Engineer: The target is a PqqD family protein from Thermaceae.

Target sequence: MYRAAKGLIETDLGEEMVLLNPLNSQMYSLNRTGRIVWQNLADPRRAEQELTRSYGLAPGQAEADIQRVLEQLLSRNLIEDV

Starting antibody Fv: VH: QVQLQESGPGLVKPSETLSLTCTVSGGSTAFTGSVWGWIRQPPGKGLEWIGSILPTGYSFYNPSLKSRVTISVDTSKNQFSLKMNSMTAADTAVYYCARARVLPVFDFIGQVTFYVKYWGQGTLVTVSS VL: QSALTQPPSVSGAPGQRVAISCTGSSALIGAGNSIHWYQQLPRTAPKLLIYGNDERASGVPDRFSGSQSGTSASLVITGLQPEDEADYFCQSYERSTNYLVFGTGTKVTVL

Analyst: Every structure and binding outcome here comes from computation, not from measurement.

Engineer: Numbering each chain sequentially, the first candidate combines heavy S34F, F106Y and V112W. S34 in CDR-H1 grazes target L13, and F106 in CDR-H3 grazes target N31. V112 lies against target V18, M27, Y28 and S29, pairing backbones with M27. How should it rank against the parent sequence?

Analyst: Far below it in predicted binding. No reliable pose emerges, so the new contacts are unknown. Tryptophan may overcrowd the valine's site, but no single change can be blamed.

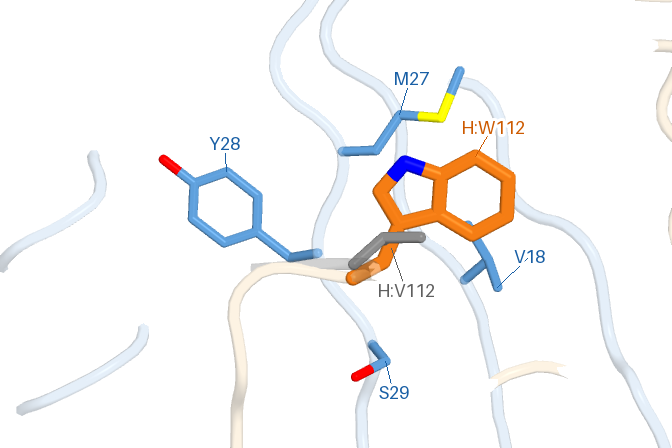
Heavy V112W near target V18, M27, Y28 and S29, with the old side chain gray, the new one orange and target residues blue. Dashes in these pictures mark polar contacts in a single prediction; the discussion ignores those that don't recur across predictions.

Engineer: Heavy F108 in CDR-H3 contacts target T33, D65, R68 and V69 and makes a backbone hydrogen bond with N31. Any binding penalty from F108G?

Analyst: None; the prediction is a bonus, and this becomes the parent sequence. Glycine keeps the backbone bond, and heavy V105 gains one to target N31. Heavy D107 loses its salt bridge to target R68 and hydrogen bond to Q72, and heavy I109 leaves target R76. Shedding the ring probably lets the loop settle around N31, outweighing those losses.

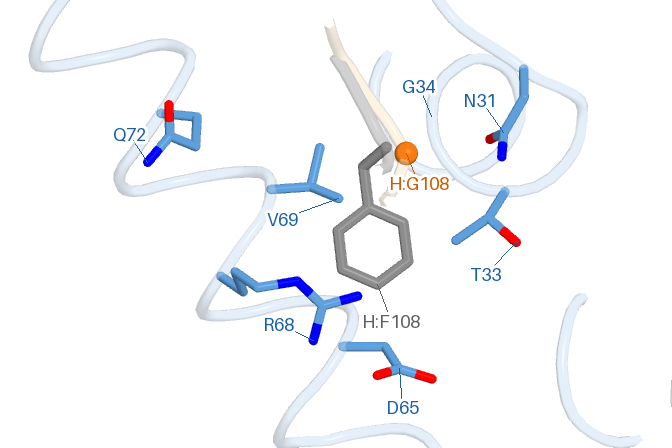
Heavy F108G with target N31, T33, D65, R68 and V69.

Engineer: Heavy G110 pairs its backbone with target S29. True or false: G110L strengthens binding.

Analyst: False; predicted binding gets much weaker. Leucine reaches target Y28, L30, Q72 and L73, but the S29 bond disappears and heavy V105 loses its hold on target S29 and N31. A side chain here seems to push the loop out of position.

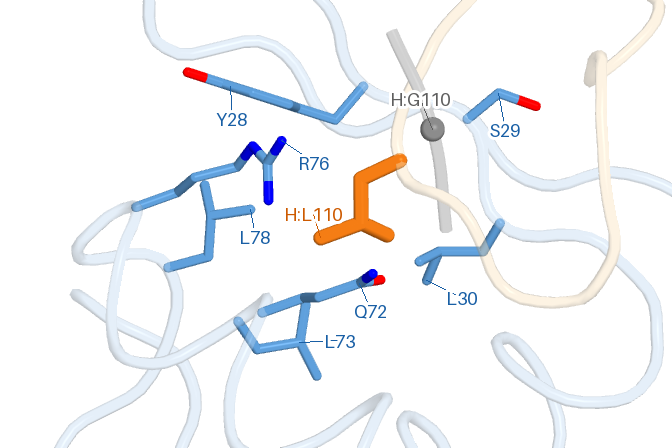
Heavy G110L with target Y28, S29, L30, Q72 and L73.

Engineer: Heavy Q111 rests against target Y28. Quick check on Q111F: gain, loss, or wash?

Analyst: A predicted wash, so glutamine stays. Phenylalanine meets the same tyrosine, and an aromatic partner apparently adds little.

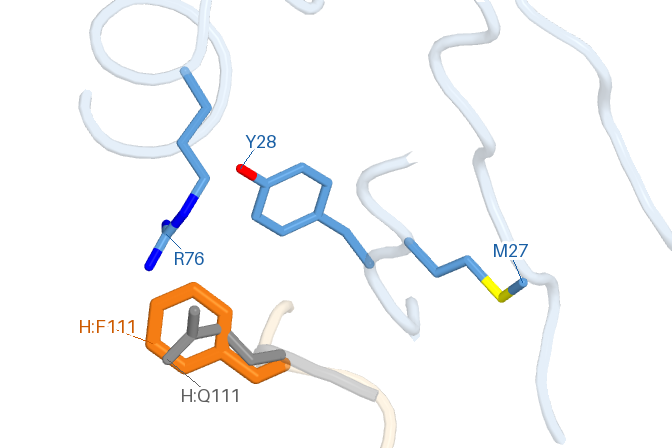
Heavy Q111F with target M27, Y28 and R76.

Engineer: Now heavy Y58F and F106T with light N98D. Y58 in CDR-H2 contacts target L20 and hydrogen-bonds to S25, F106 skims target N31, and N98 in CDR-L3 bonds to the target's S25 backbone. Improvement or regression?

Analyst: Neither; it is modelled on par, and none is kept. Heavy F58 retains target L20 but lacks the hydroxyl that bonded to S25. Light D98 still bonds to S25, and heavy T106 stays peripheral. The hydroxyl looks dispensable, though the changes could offset one another.

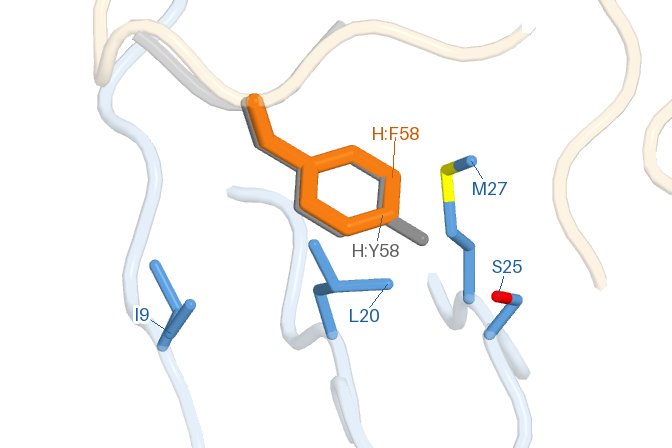
Heavy Y58F with target I9, L20, S25 and M27.

Engineer: Heavy G108 holds target N31 through its backbone. Were the binder to carry G108R, how would it fare?

Analyst: Likely far worse than the parent sequence. Arginine only brushes target Q72, and both it and heavy V105 lack the bonds to N31. Phenylalanine managed the backbone bond here, so bulk alone is an incomplete explanation; positive charge near target R68 may contribute.

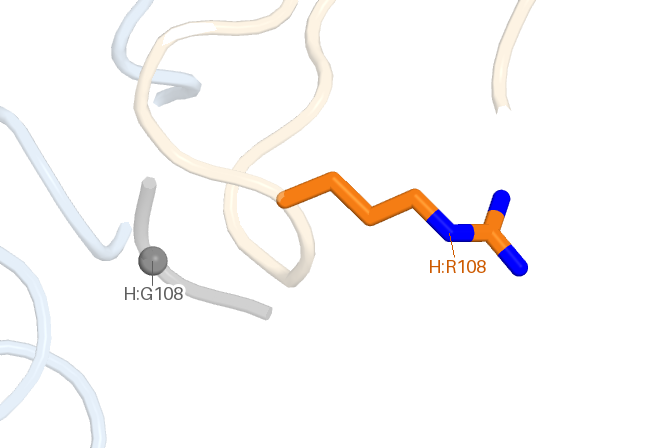
Heavy G108R, with the old binder laid onto the new pose and no target residue near enough to draw.

Engineer: Heavy L54 in CDR-H2 makes only glancing contact with target T11 and L20. Where does L54Q rank?

Analyst: Far below the parent sequence in the prediction. Glutamine skims target L20 and M27, and heavy Y58 picks up target P22. These contacts don't explain the drop; perhaps leucine supports the loop or shields a hydrophobic patch.

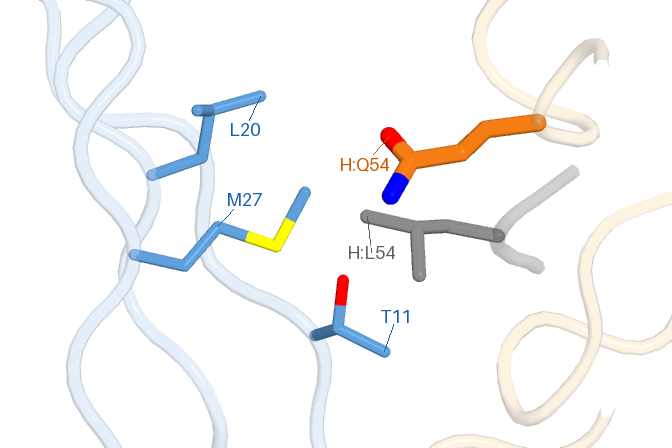
Heavy L54Q with target T11, L20 and M27.

Engineer: Light R95 in CDR-L3 just reaches target Q26. Does R95H carry a penalty?

Analyst: None is predicted, and no bonus either, so arginine stays. Histidine touches Q26 just as lightly, which suggests a tolerant edge position.

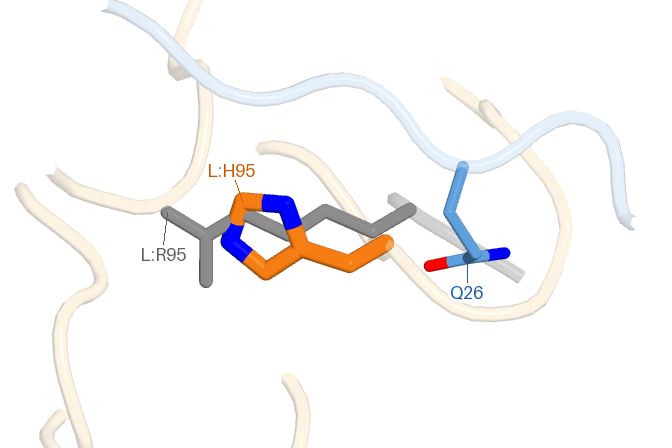
Light R95H beside target Q26.

Engineer: Heavy F60 in CDR-H2 sits against target M27. True or false: F60R improves binding.

Analyst: False; computed binding falls sharply. Arginine still contacts M27, but methionine's nonpolar side chain probably suits an aromatic ring better than a charged group that is costly to bury.

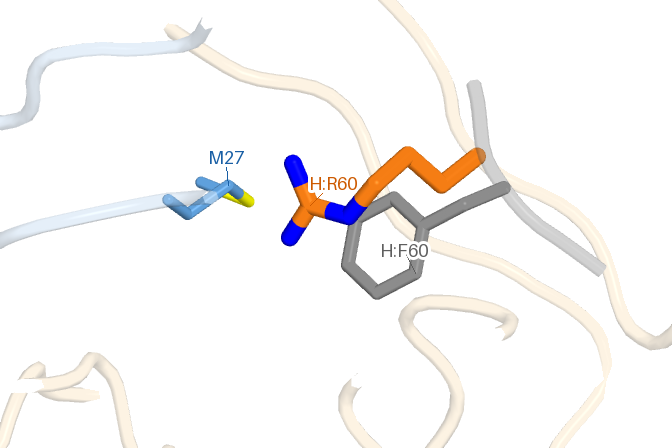
Heavy F60R beside target M27.

Engineer: Take heavy V102L, L103P and D107E together, all in CDR-H3. V102 contacts target L13, L103 grazes target E16, and D107 lightly meets target N31, R68 and V69. Gain, loss, or wash?

Analyst: A predicted loss. L102 only skims target L13, V18 and S29, P103 has no consistent contact, and E107 brushes target N31 and V69. Looser packing or a proline-altered backbone could be responsible, but the effects can't be separated.

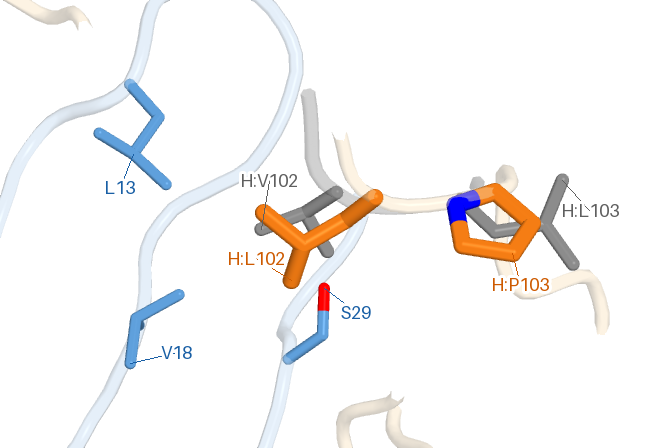
Heavy V102L and L103P with target L13, V18 and S29.

Engineer: Heavy V105 nestles against target S29 and N31, with a backbone hydrogen bond to N31. Is V105L an improvement or a regression?

Analyst: A large predicted regression. Leucine keeps no lasting contact with the target, and a new bond from heavy D107 to target N31 doesn't compensate. The site probably needs a compact residue.

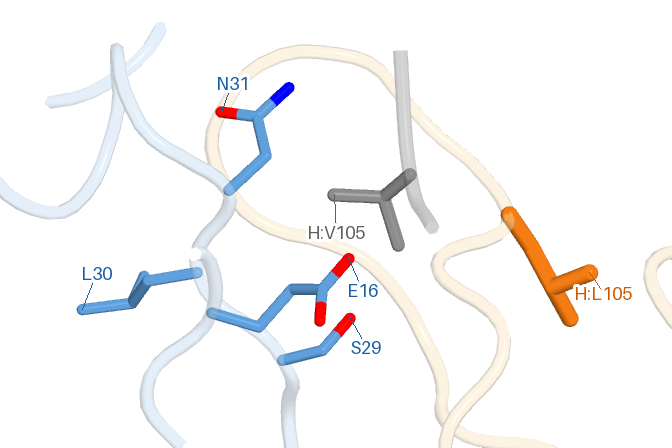
Heavy V105L with target E16, S29, L30 and N31.

Engineer: Heavy F60 contacts target M27, V102 contacts target L13, and F106 grazes target N31. How would a candidate with F60S, V102I and F106W fare?

Analyst: Likely worse than the parent sequence. S60 lets go of the target, while I102 keeps L13 and W106 stays marginal. Heavy Y58 reaches target M27, heavy T56 bonds to target T11, and heavy D107 regains its salt bridge to target R68. Losing the ring is a plausible cause, consistent with F60R, though it isn't isolated here.

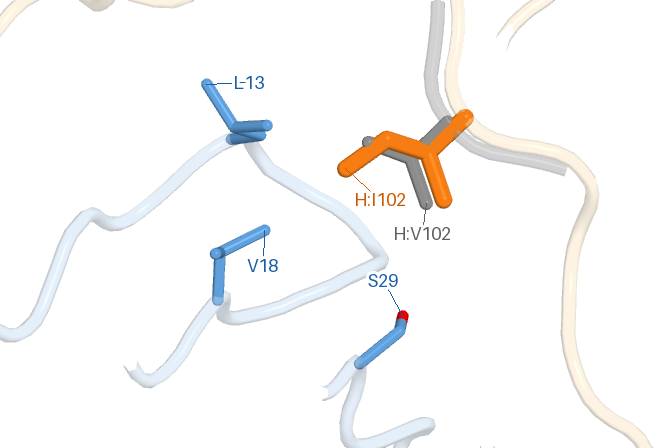
Heavy V102I with target L13, V18 and S29.

Engineer: Back to heavy G110 and its backbone bond with target S29. How does G110T rank?

Analyst: Far below the parent sequence in predicted binding. The bond survives, so contacts don't account for it. Taken with leucine, this suggests the loop needs glycine's small size or backbone freedom.

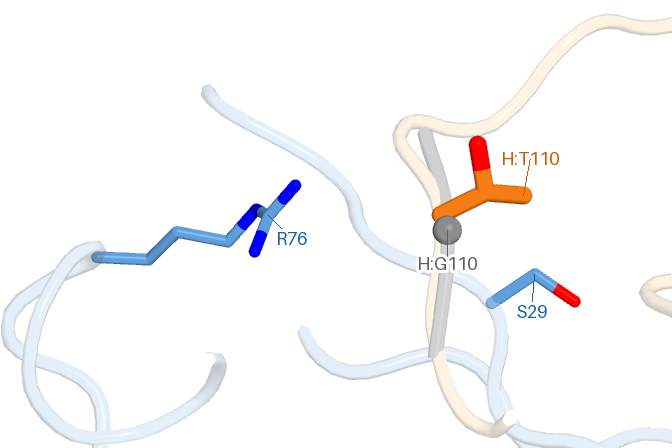
Heavy G110T with target S29 and R76.

Engineer: Heavy F114 in CDR-H3 also leans on target M27. Any penalty from F114I?

Analyst: Yes, a large one is predicted. Isoleucine hardly reaches M27, and heavy V105 detaches from target S29 and N31, although heavy I109 gains a backbone bond to target R76. The ring may brace the loop as well as cover the methionine.

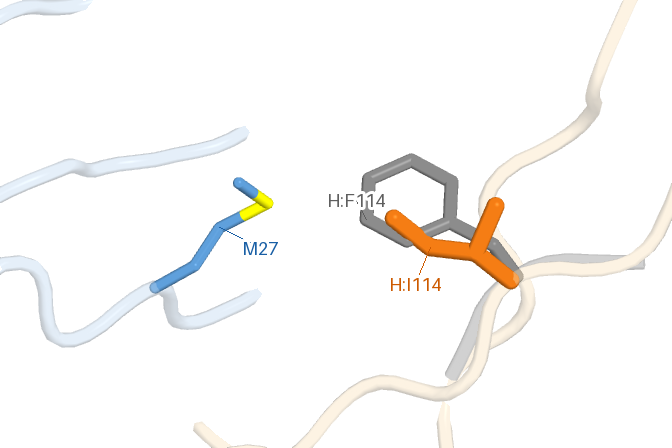
Heavy F114I beside target M27.

Engineer: Consider heavy G33R, Y58N and V105P. G33 in CDR-H1 skims target D12 and L13. Y58 contacts target L20 and bonds to S25, and V105 holds target S29 and N31. True or false: this candidate binds more strongly.

Analyst: True; predicted binding improves, and all three carry forward. R33 settles against target D12 and L13, and N58 keeps target L20 without the S25 bond. P105 retains its predecessor's contacts and backbone bond and adds target L30. Target E16 gains a salt bridge from heavy R101 and contact from heavy P104, and heavy F60 reaches target L20, while heavy V112 gives up target V18, Y28 and S29. Compact proline may stiffen the loop, and arginine may suit the acidic D12, but no change earns the credit alone.

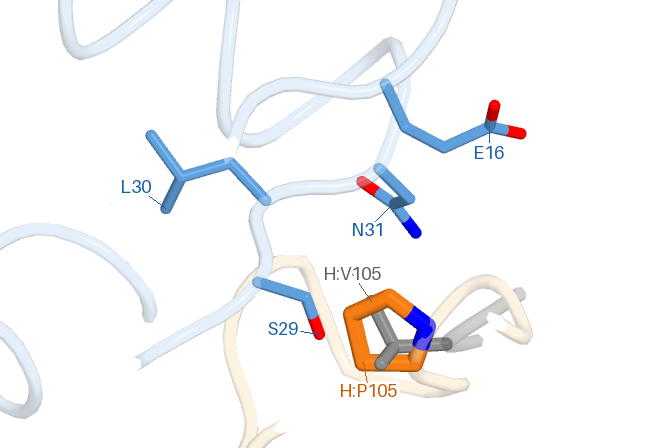
Heavy V105P with target E16, S29, L30 and N31.

Engineer: Which design comes out best overall?

Analyst: That last candidate, carrying heavy G33R, Y58N, V105P and F108G with the light chain unchanged. It is predicted to bind better than the start, with a confidently modelled interface.

Final sequence: VH: QVQLQESGPGLVKPSETLSLTCTVSGGSTAFTRSVWGWIRQPPGKGLEWIGSILPTGNSFYNPSLKSRVTISVDTSKNQFSLKMNSMTAADTAVYYCARARVLPPFDGIGQVTFYVKYWGQGTLVTVSS VL: QSALTQPPSVSGAPGQRVAISCTGSSALIGAGNSIHWYQQLPRTAPKLLIYGNDERASGVPDRFSGSQSGTSASLVITGLQPEDEADYFCQSYERSTNYLVFGTGTKVTVL

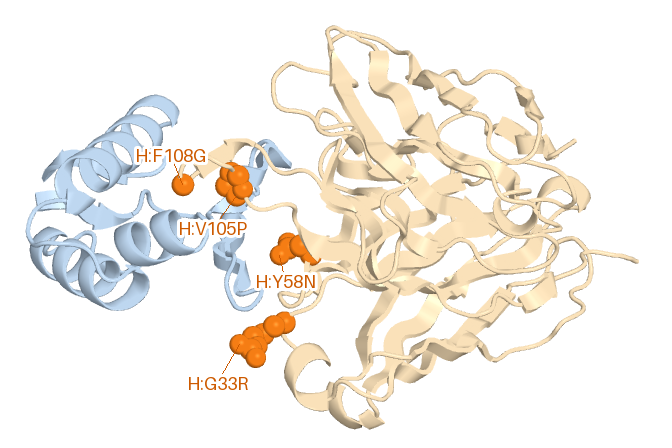
The whole final complex, with the target pale blue, the binder pale orange and side chains that differ from the start as orange spheres.

Engineer: What does this target want from a binder?

Analyst: The predictions favor a CDR-H3 that hydrogen-bonds along the target's backbone, with heavy G108, G110 and V112 pairing with target N31, S29 and M27 respectively. They prefer glycine at heavy 108 and 110 and a compact valine or proline at heavy 105. Heavy I109 supplies hydrophobic contact with target Y28, L30, Q72 and L73.

Nearby, they favor leucine at heavy 54 and phenylalanine at heavy 60 and 114, although F114 is not among the final model's main contacts. Heavy V35, P55, T56 and V102 cover the target's I9, T11 and L13. Heavy R33 and R101 meet the acidic target D12 and E16, though neither is assessed alone. Heavy 111 and light 95 look tolerant, as does heavy 58 in combination with other changes.

They disfavor side chains at heavy 110, arginine at heavy 108, leucine at heavy 105, and polar replacements at heavy 54 or 60. Here, extra side-chain contact seems to matter less than letting the loop lie close along the target's strand.